Designing a minibinder for a Cohnella DUF402 protein

The target is a DUF402 domain-containing protein from Cohnella.

Target sequence: MENADTRTFTEHAIKYDGTKKSYPCVRLRQSGDELVLLHKVREAFCMKQGDEELCIPAGAYTVAYYWLDRPYNAYYWLNPEGVYLGTYFNLVERTVVTDDAVTFHDMIVDVLAMPDGSYVVLDEEELPSPMPEFEGGSVERHLKALTDSISDTMRYLDRETYRLIASGSIR

Starting binder sequence: MDRFDELVENLPLSDEEKARYEAIKAKYPGPEDRKEFRREVYELFSDNRLPEVLKDASPEEKQEFRQAYAEFRQGVYEERAAEQ

All structures and outcomes here are computational predictions, judged at the binding interface rather than measured.

1. What does L54H do in the binder's fourth helix? Result: Predicted binding is weaker, and the starting design remains the baseline. Leu54 rests against the target's Asp116, whereas the histidine candidate has no reliable modelled placement. The more polar ring may fit poorly where leucine packs.

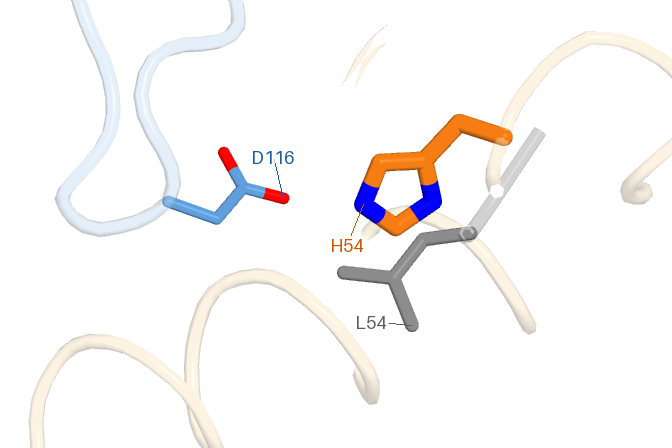
L54H laid onto the earlier design's pose near target Asp116, with the old side chain gray, the new one orange and the target blue. Dashes in these pictures mark polar contacts in a single prediction; only those that persist from model to model count as bonds in the text.

2. How does E78I, in the fifth helix, fare? Result: It outperforms the baseline in silico and is kept. Glu78 lies against the target's Tyr162, which isoleucine only grazes, so the contacts do not explain the gain. Shedding a charge beside the aromatic ring may help.

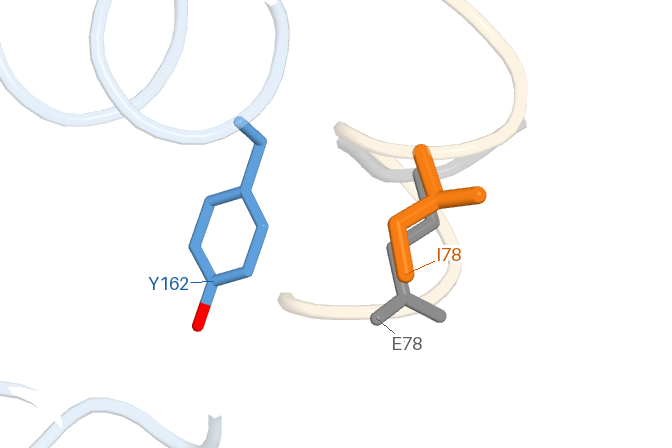
E78I beside target Tyr162.

3. What follows from R66K, which keeps a positive charge in the fifth helix? Result: Predicted binding is far weaker, so arginine stays. Arg66 forms salt bridges with the target's Glu52 and Asp116, hydrogen-bonds to its Ser118 and packs against its Met114, Pro115 and Asp116. With lysine, the binder cannot be placed with confidence. Arginine's broad guanidinium group can engage several partners at once, which a single amino group probably cannot match.

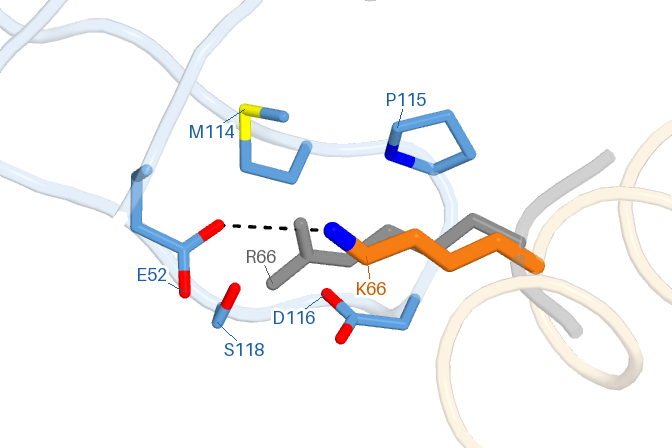
R66K among target Glu52, Met114, Pro115, Asp116 and Ser118.

4. What about Q74K, farther along that helix? Result: Predicted binding is stronger, and Lys74 joins the baseline. Gln74 hydrogen-bonds to the target backbone at Gly82. Lysine bonds to the backbone of target Glu81 instead, lying along Gly82 and still touching Val83 and Tyr162. Its longer reach and charged tip plausibly suit a backbone carbonyl in this target loop.

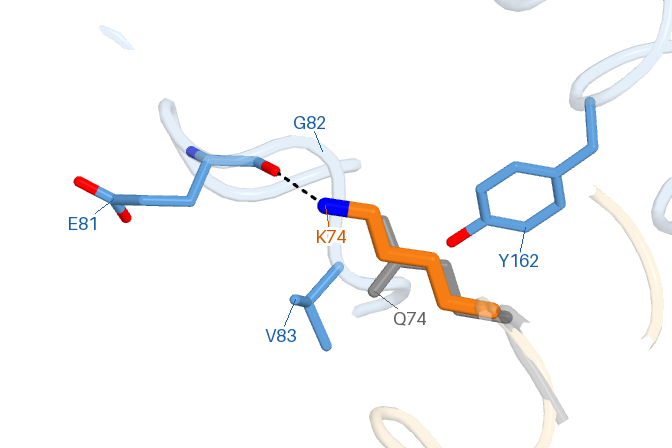
Q74K with target Glu81, Gly82, Val83 and Tyr162.

5. What happens when R80E reverses a charge late in the fifth helix? Result: The candidate outperforms in silico and becomes the baseline. Arg80 has no lasting partner on the target, while Glu80 packs against target Arg159 and forms a salt bridge with it. A possible repulsion appears to have become an attraction.

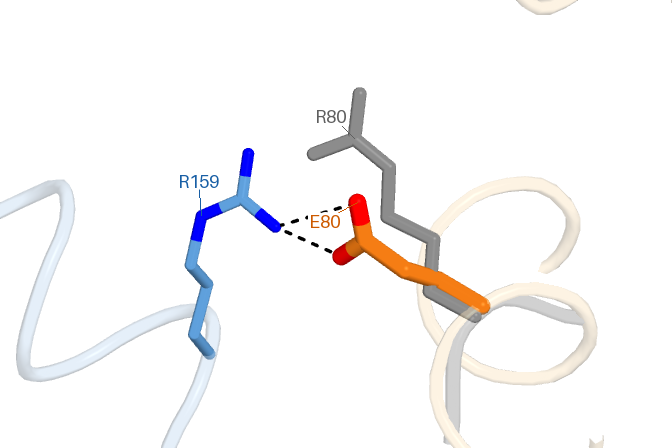
R80E beside target Arg159.

6. How does K74R compare? Result: It underperforms in silico, and Lys74 is retained. Arginine still touches the target's Val83 and Tyr162, but its hydrogen bond moves from the backbone of target Glu81 to that of Gly82, where glutamine bonded. This suggests that the fit of lysine matters here beyond its charge.

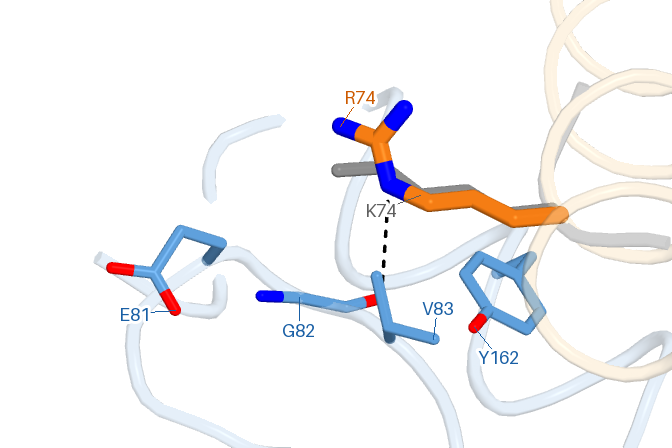
K74R with target Glu81, Gly82, Val83 and Tyr162.

7. What is the effect of R73L, midway along the fifth helix? Result: Predicted binding weakens, so the replacement is dropped. Arg73 leans on the target's Tyr84 and forms a salt bridge with its Asp158, whereas leucine merely brushes target Pro115 and Asp158. The binder also loses the hydrogen bond from Tyr77 to target Asp158 and the contact of Lys74 with target Val83. The aspartate seems to need a positive partner.

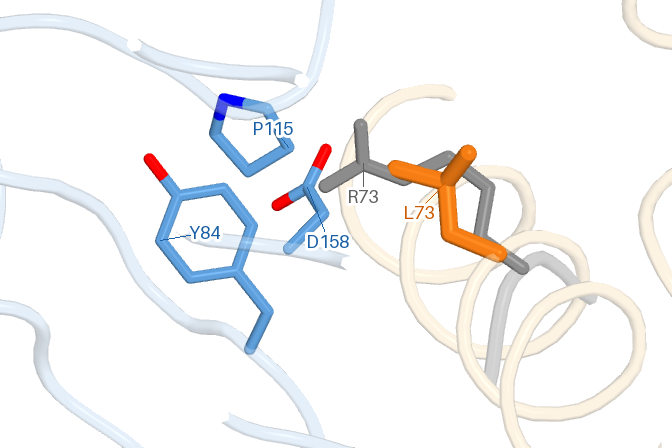
R73L near target Tyr84, Pro115 and Asp158.

8. What does N48S do in the loop before the fourth helix? Result: Predicted binding is about the same, and the baseline keeps Asn48. The asparagine hydrogen-bonds to target Ser151, while the shorter serine makes no persistent contact. That bond apparently adds little.

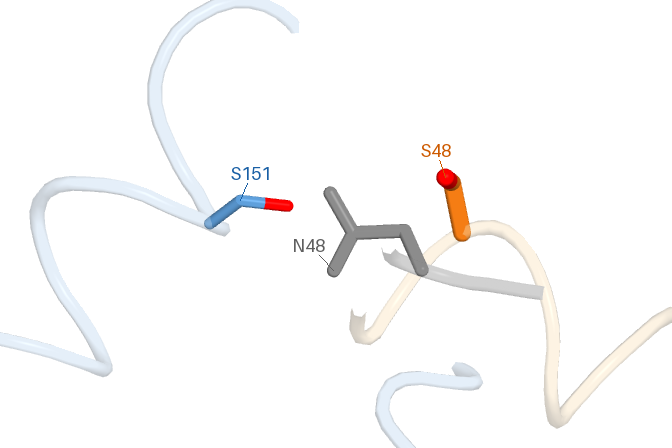
N48S beside target Ser151.

9. How does L50I, in the fourth helix, turn out? Result: The candidate underperforms in silico and is set aside. Both side chains sit against target Asp116, so the contacts offer no explanation. Isoleucine branches close to the backbone and may suit the helix less well.

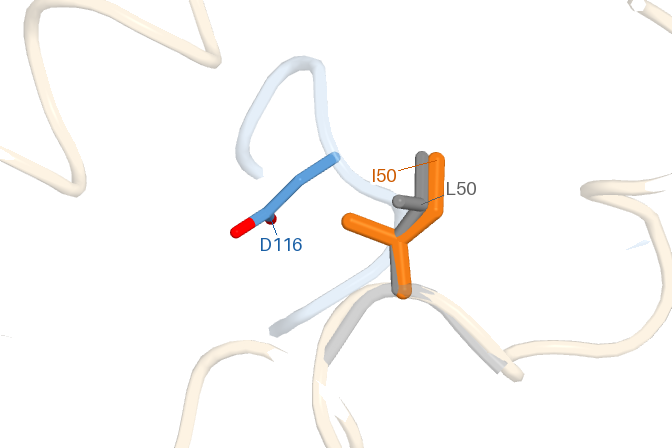
L50I beside target Asp116.

10. What do P51Y, R66L and A81E do together? Result: Predicted binding is much weaker, and none is kept. Leu66 touches target Asp116 but lacks arginine's salt bridges and hydrogen bond. In the fourth helix, Tyr51 gains a backbone hydrogen bond to target Asp116 and gives up proline's contact with target Gly117. Binder Glu81 loses alanine's faint contacts with the target's Tyr162, Arg163 and Ala166. The whole binder shifts, bringing its Tyr42 to target Asp158 and its Glu43 to target Arg155. Given R66K, the loss of Arg66 is a likely cause, though this candidate does not isolate it.

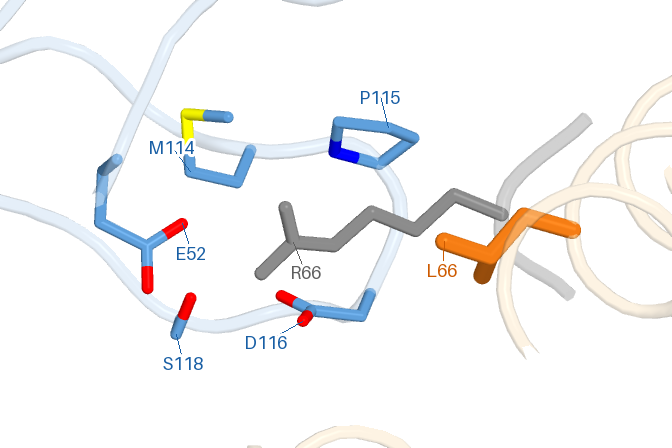
R66L among target Glu52, Met114, Pro115, Asp116 and Ser118.

11. What comes of Y42F, in the third helix? Result: It performs about level with the baseline in silico, and Tyr42 stays. Tyrosine only skims target Arg155, and phenylalanine has no regular contact. The hydroxyl seems to matter little at this edge of the interface.

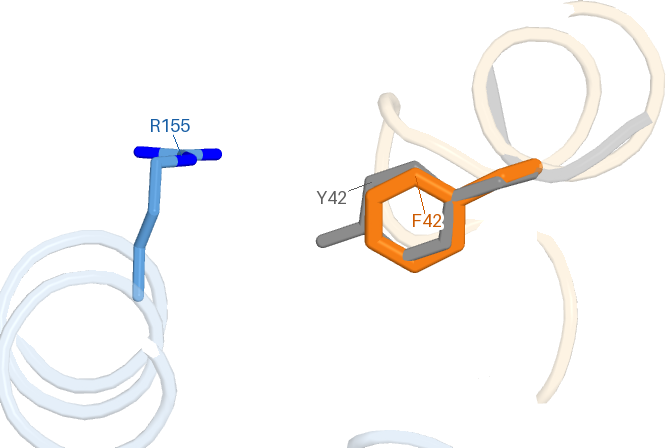
Y42F near target Arg155.

12. How does the combination of R66E, E71L and R73M fare? Result: It underperforms by a wide margin in silico, leaving the baseline unchanged. No dependable pose emerges. The candidate removes the Arg66 network, alters Glu71 where it meets target Val83, and takes away the charge that pairs Arg73 with target Asp158. Glu66 may also be repelled by the target's Glu52 and Asp116, but the individual effects cannot be separated.

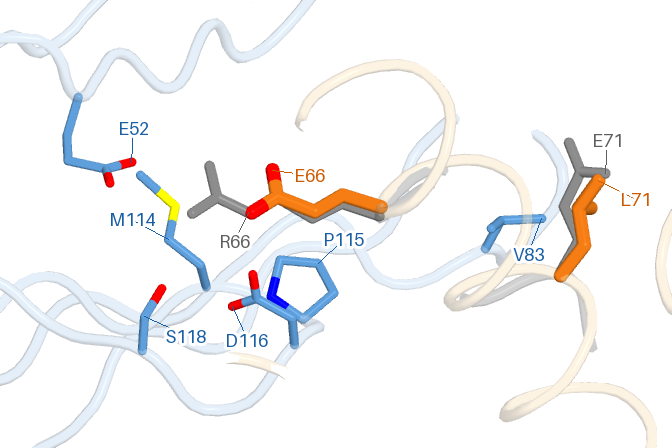
R66E and E71L laid onto the earlier design's pose, near target Glu52, Val83, Asp116 and Ser118.

13. What happens with N10K, P51A and R73K? Result: Predicted binding is stronger, and all three enter the baseline. Position 10, in the first helix, has no stable target contact before or after. Ala51 has the backbone NH that proline lacks and makes a backbone-to-backbone hydrogen bond with target Asp116, while still touching target Ser118. Lys73 leaves target Tyr84 but keeps the salt bridge to target Asp158 and adds a hydrogen bond to the backbone of target Pro115. Elsewhere, binder Asn48 comes against target Gly117, and binder Tyr77 loses its hydrogen bond to target Asp158. The new bonds to the target backbone may account for the gain, but no single replacement can be credited.

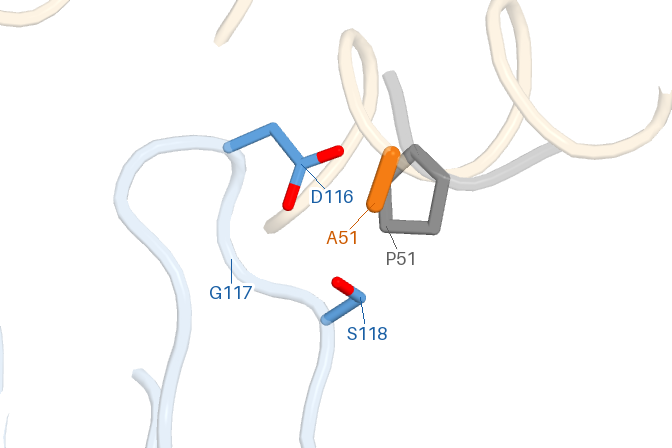
P51A with target Asp116, Gly117 and Ser118.

14. What does A70Y do in the fifth helix? Result: Predicted binding is far weaker, so Ala70 remains. Alanine's methyl group tucks against target Tyr84, and the tyrosine candidate finds no convincing placement. There is probably too little room for a large ring.

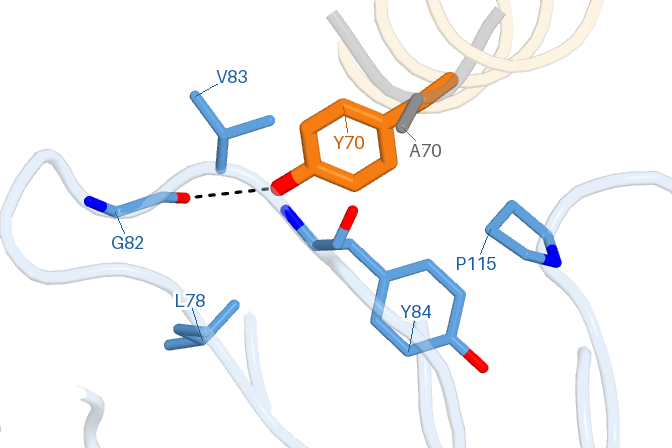
A70Y near target Leu78, Gly82, Val83, Tyr84 and Pro115.

15. How do Y42K, N48K and K74W perform as a set? Result: They underperform heavily in silico and are discarded. In the baseline, Tyr42 grazes target Asp158, Asn48 meets target Gly117 and Lys74 bonds to the backbone of target Glu81. The candidate's pose is too uncertain to give new contacts. Tryptophan is unlikely to reproduce lysine's slender reach, although either new lysine could also contribute.

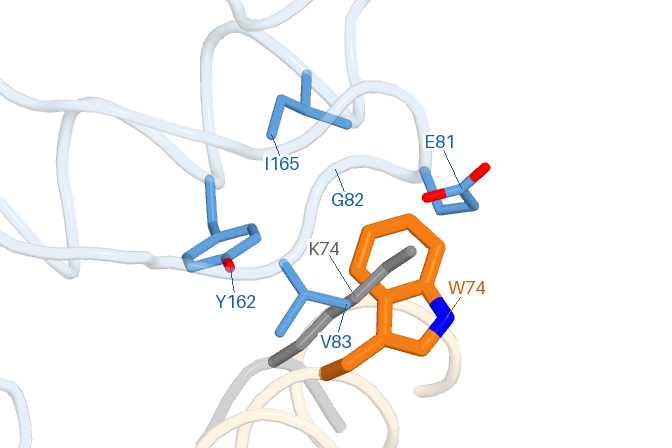
K74W laid onto the earlier design's pose, near target Glu81, Gly82, Val83, Tyr162 and Ile165.

16. What is the effect of Y69V, in the fifth helix? Result: Predicted binding weakens sharply, and Tyr69 is retained. Tyrosine lightly touches the target's Pro115 and Asp116, and valine just brushes the proline. So small a change in contacts does not explain the loss. The ring may support the binder's own fold, and valine is a poor helix former.

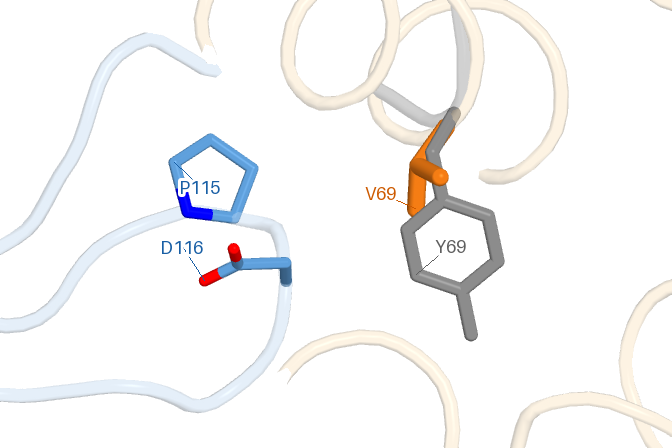
Y69V near target Pro115 and Asp116.

17. What comes of D47F, L50W and E80T? Result: The candidate falls far short of the baseline in silico and is not adopted. In the binder's loop, Phe47 trades aspartate's salt bridge with target Arg155 for packing against the target's Gly117, Ser151 and Met154. Trp50 touches target Asp116, as leucine does. Thr80 loses the salt bridge to target Arg159, and binder Lys62 loses its own to target Glu52. The added packing, even with a new hydrogen bond network between binder Tyr42 and target Arg155, seems not to repay the lost charge pairs, though each replacement's share is unknown.

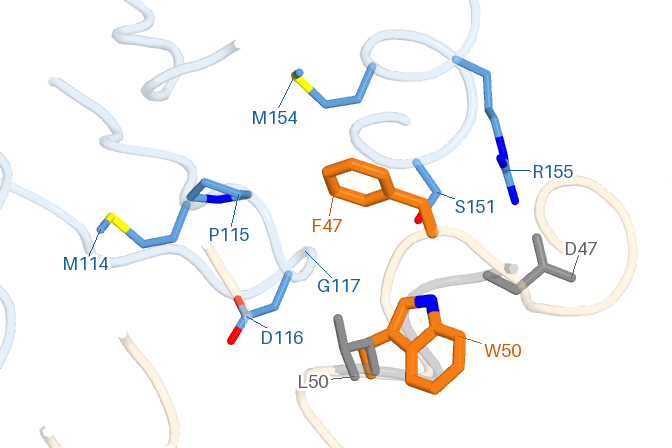
D47F and L50W near target Asp116, Gly117, Ser151, Met154 and Arg155.

The best design is candidate 13, which carries N10K, P51A, R73K, Q74K, E78I and R80E. Its predicted binding is far stronger than that of the starting design, and its interface is modelled with confidence.

Final binder sequence: MDRFDELVEKLPLSDEEKARYEAIKAKYPGPEDRKEFRREVYELFSDNRLAEVLKDASPEEKQEFRQAYAEFKKGVYIEEAAEQ

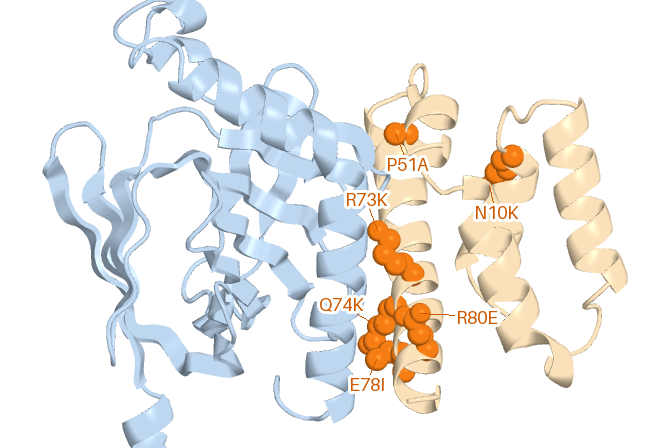
The whole final complex, with the target pale blue, the binder pale orange and the side chains that differ from the start as orange spheres.

The predictions favor a binder whose fifth helix matches the target's charges and reaches its loop backbones. Arg66 is central, engaging the target's Glu52, Asp116 and Ser118. Position 73 suits a positive side chain facing target Asp158, position 74 suits lysine reaching the backbone of target Glu81, and position 80 suits glutamate facing target Arg159. Binder Asp47 and Lys62 add charge pairs with target Arg155 and Glu52, respectively.

Around these, the modelled binder does best with a small Ala70 against target Tyr84, Ile78 alongside Tyr77 at target Tyr162, and Leu50, Leu54 and Tyr69 left in place. Ala51 offers a backbone hydrogen bond to target Asp116, though its benefit is seen only in combination. The predictions argue against replacing Arg66, even with lysine, adding bulk at position 70, placing beta-branched residues at 50 or 69, and trading salt bridges for hydrophobic contact.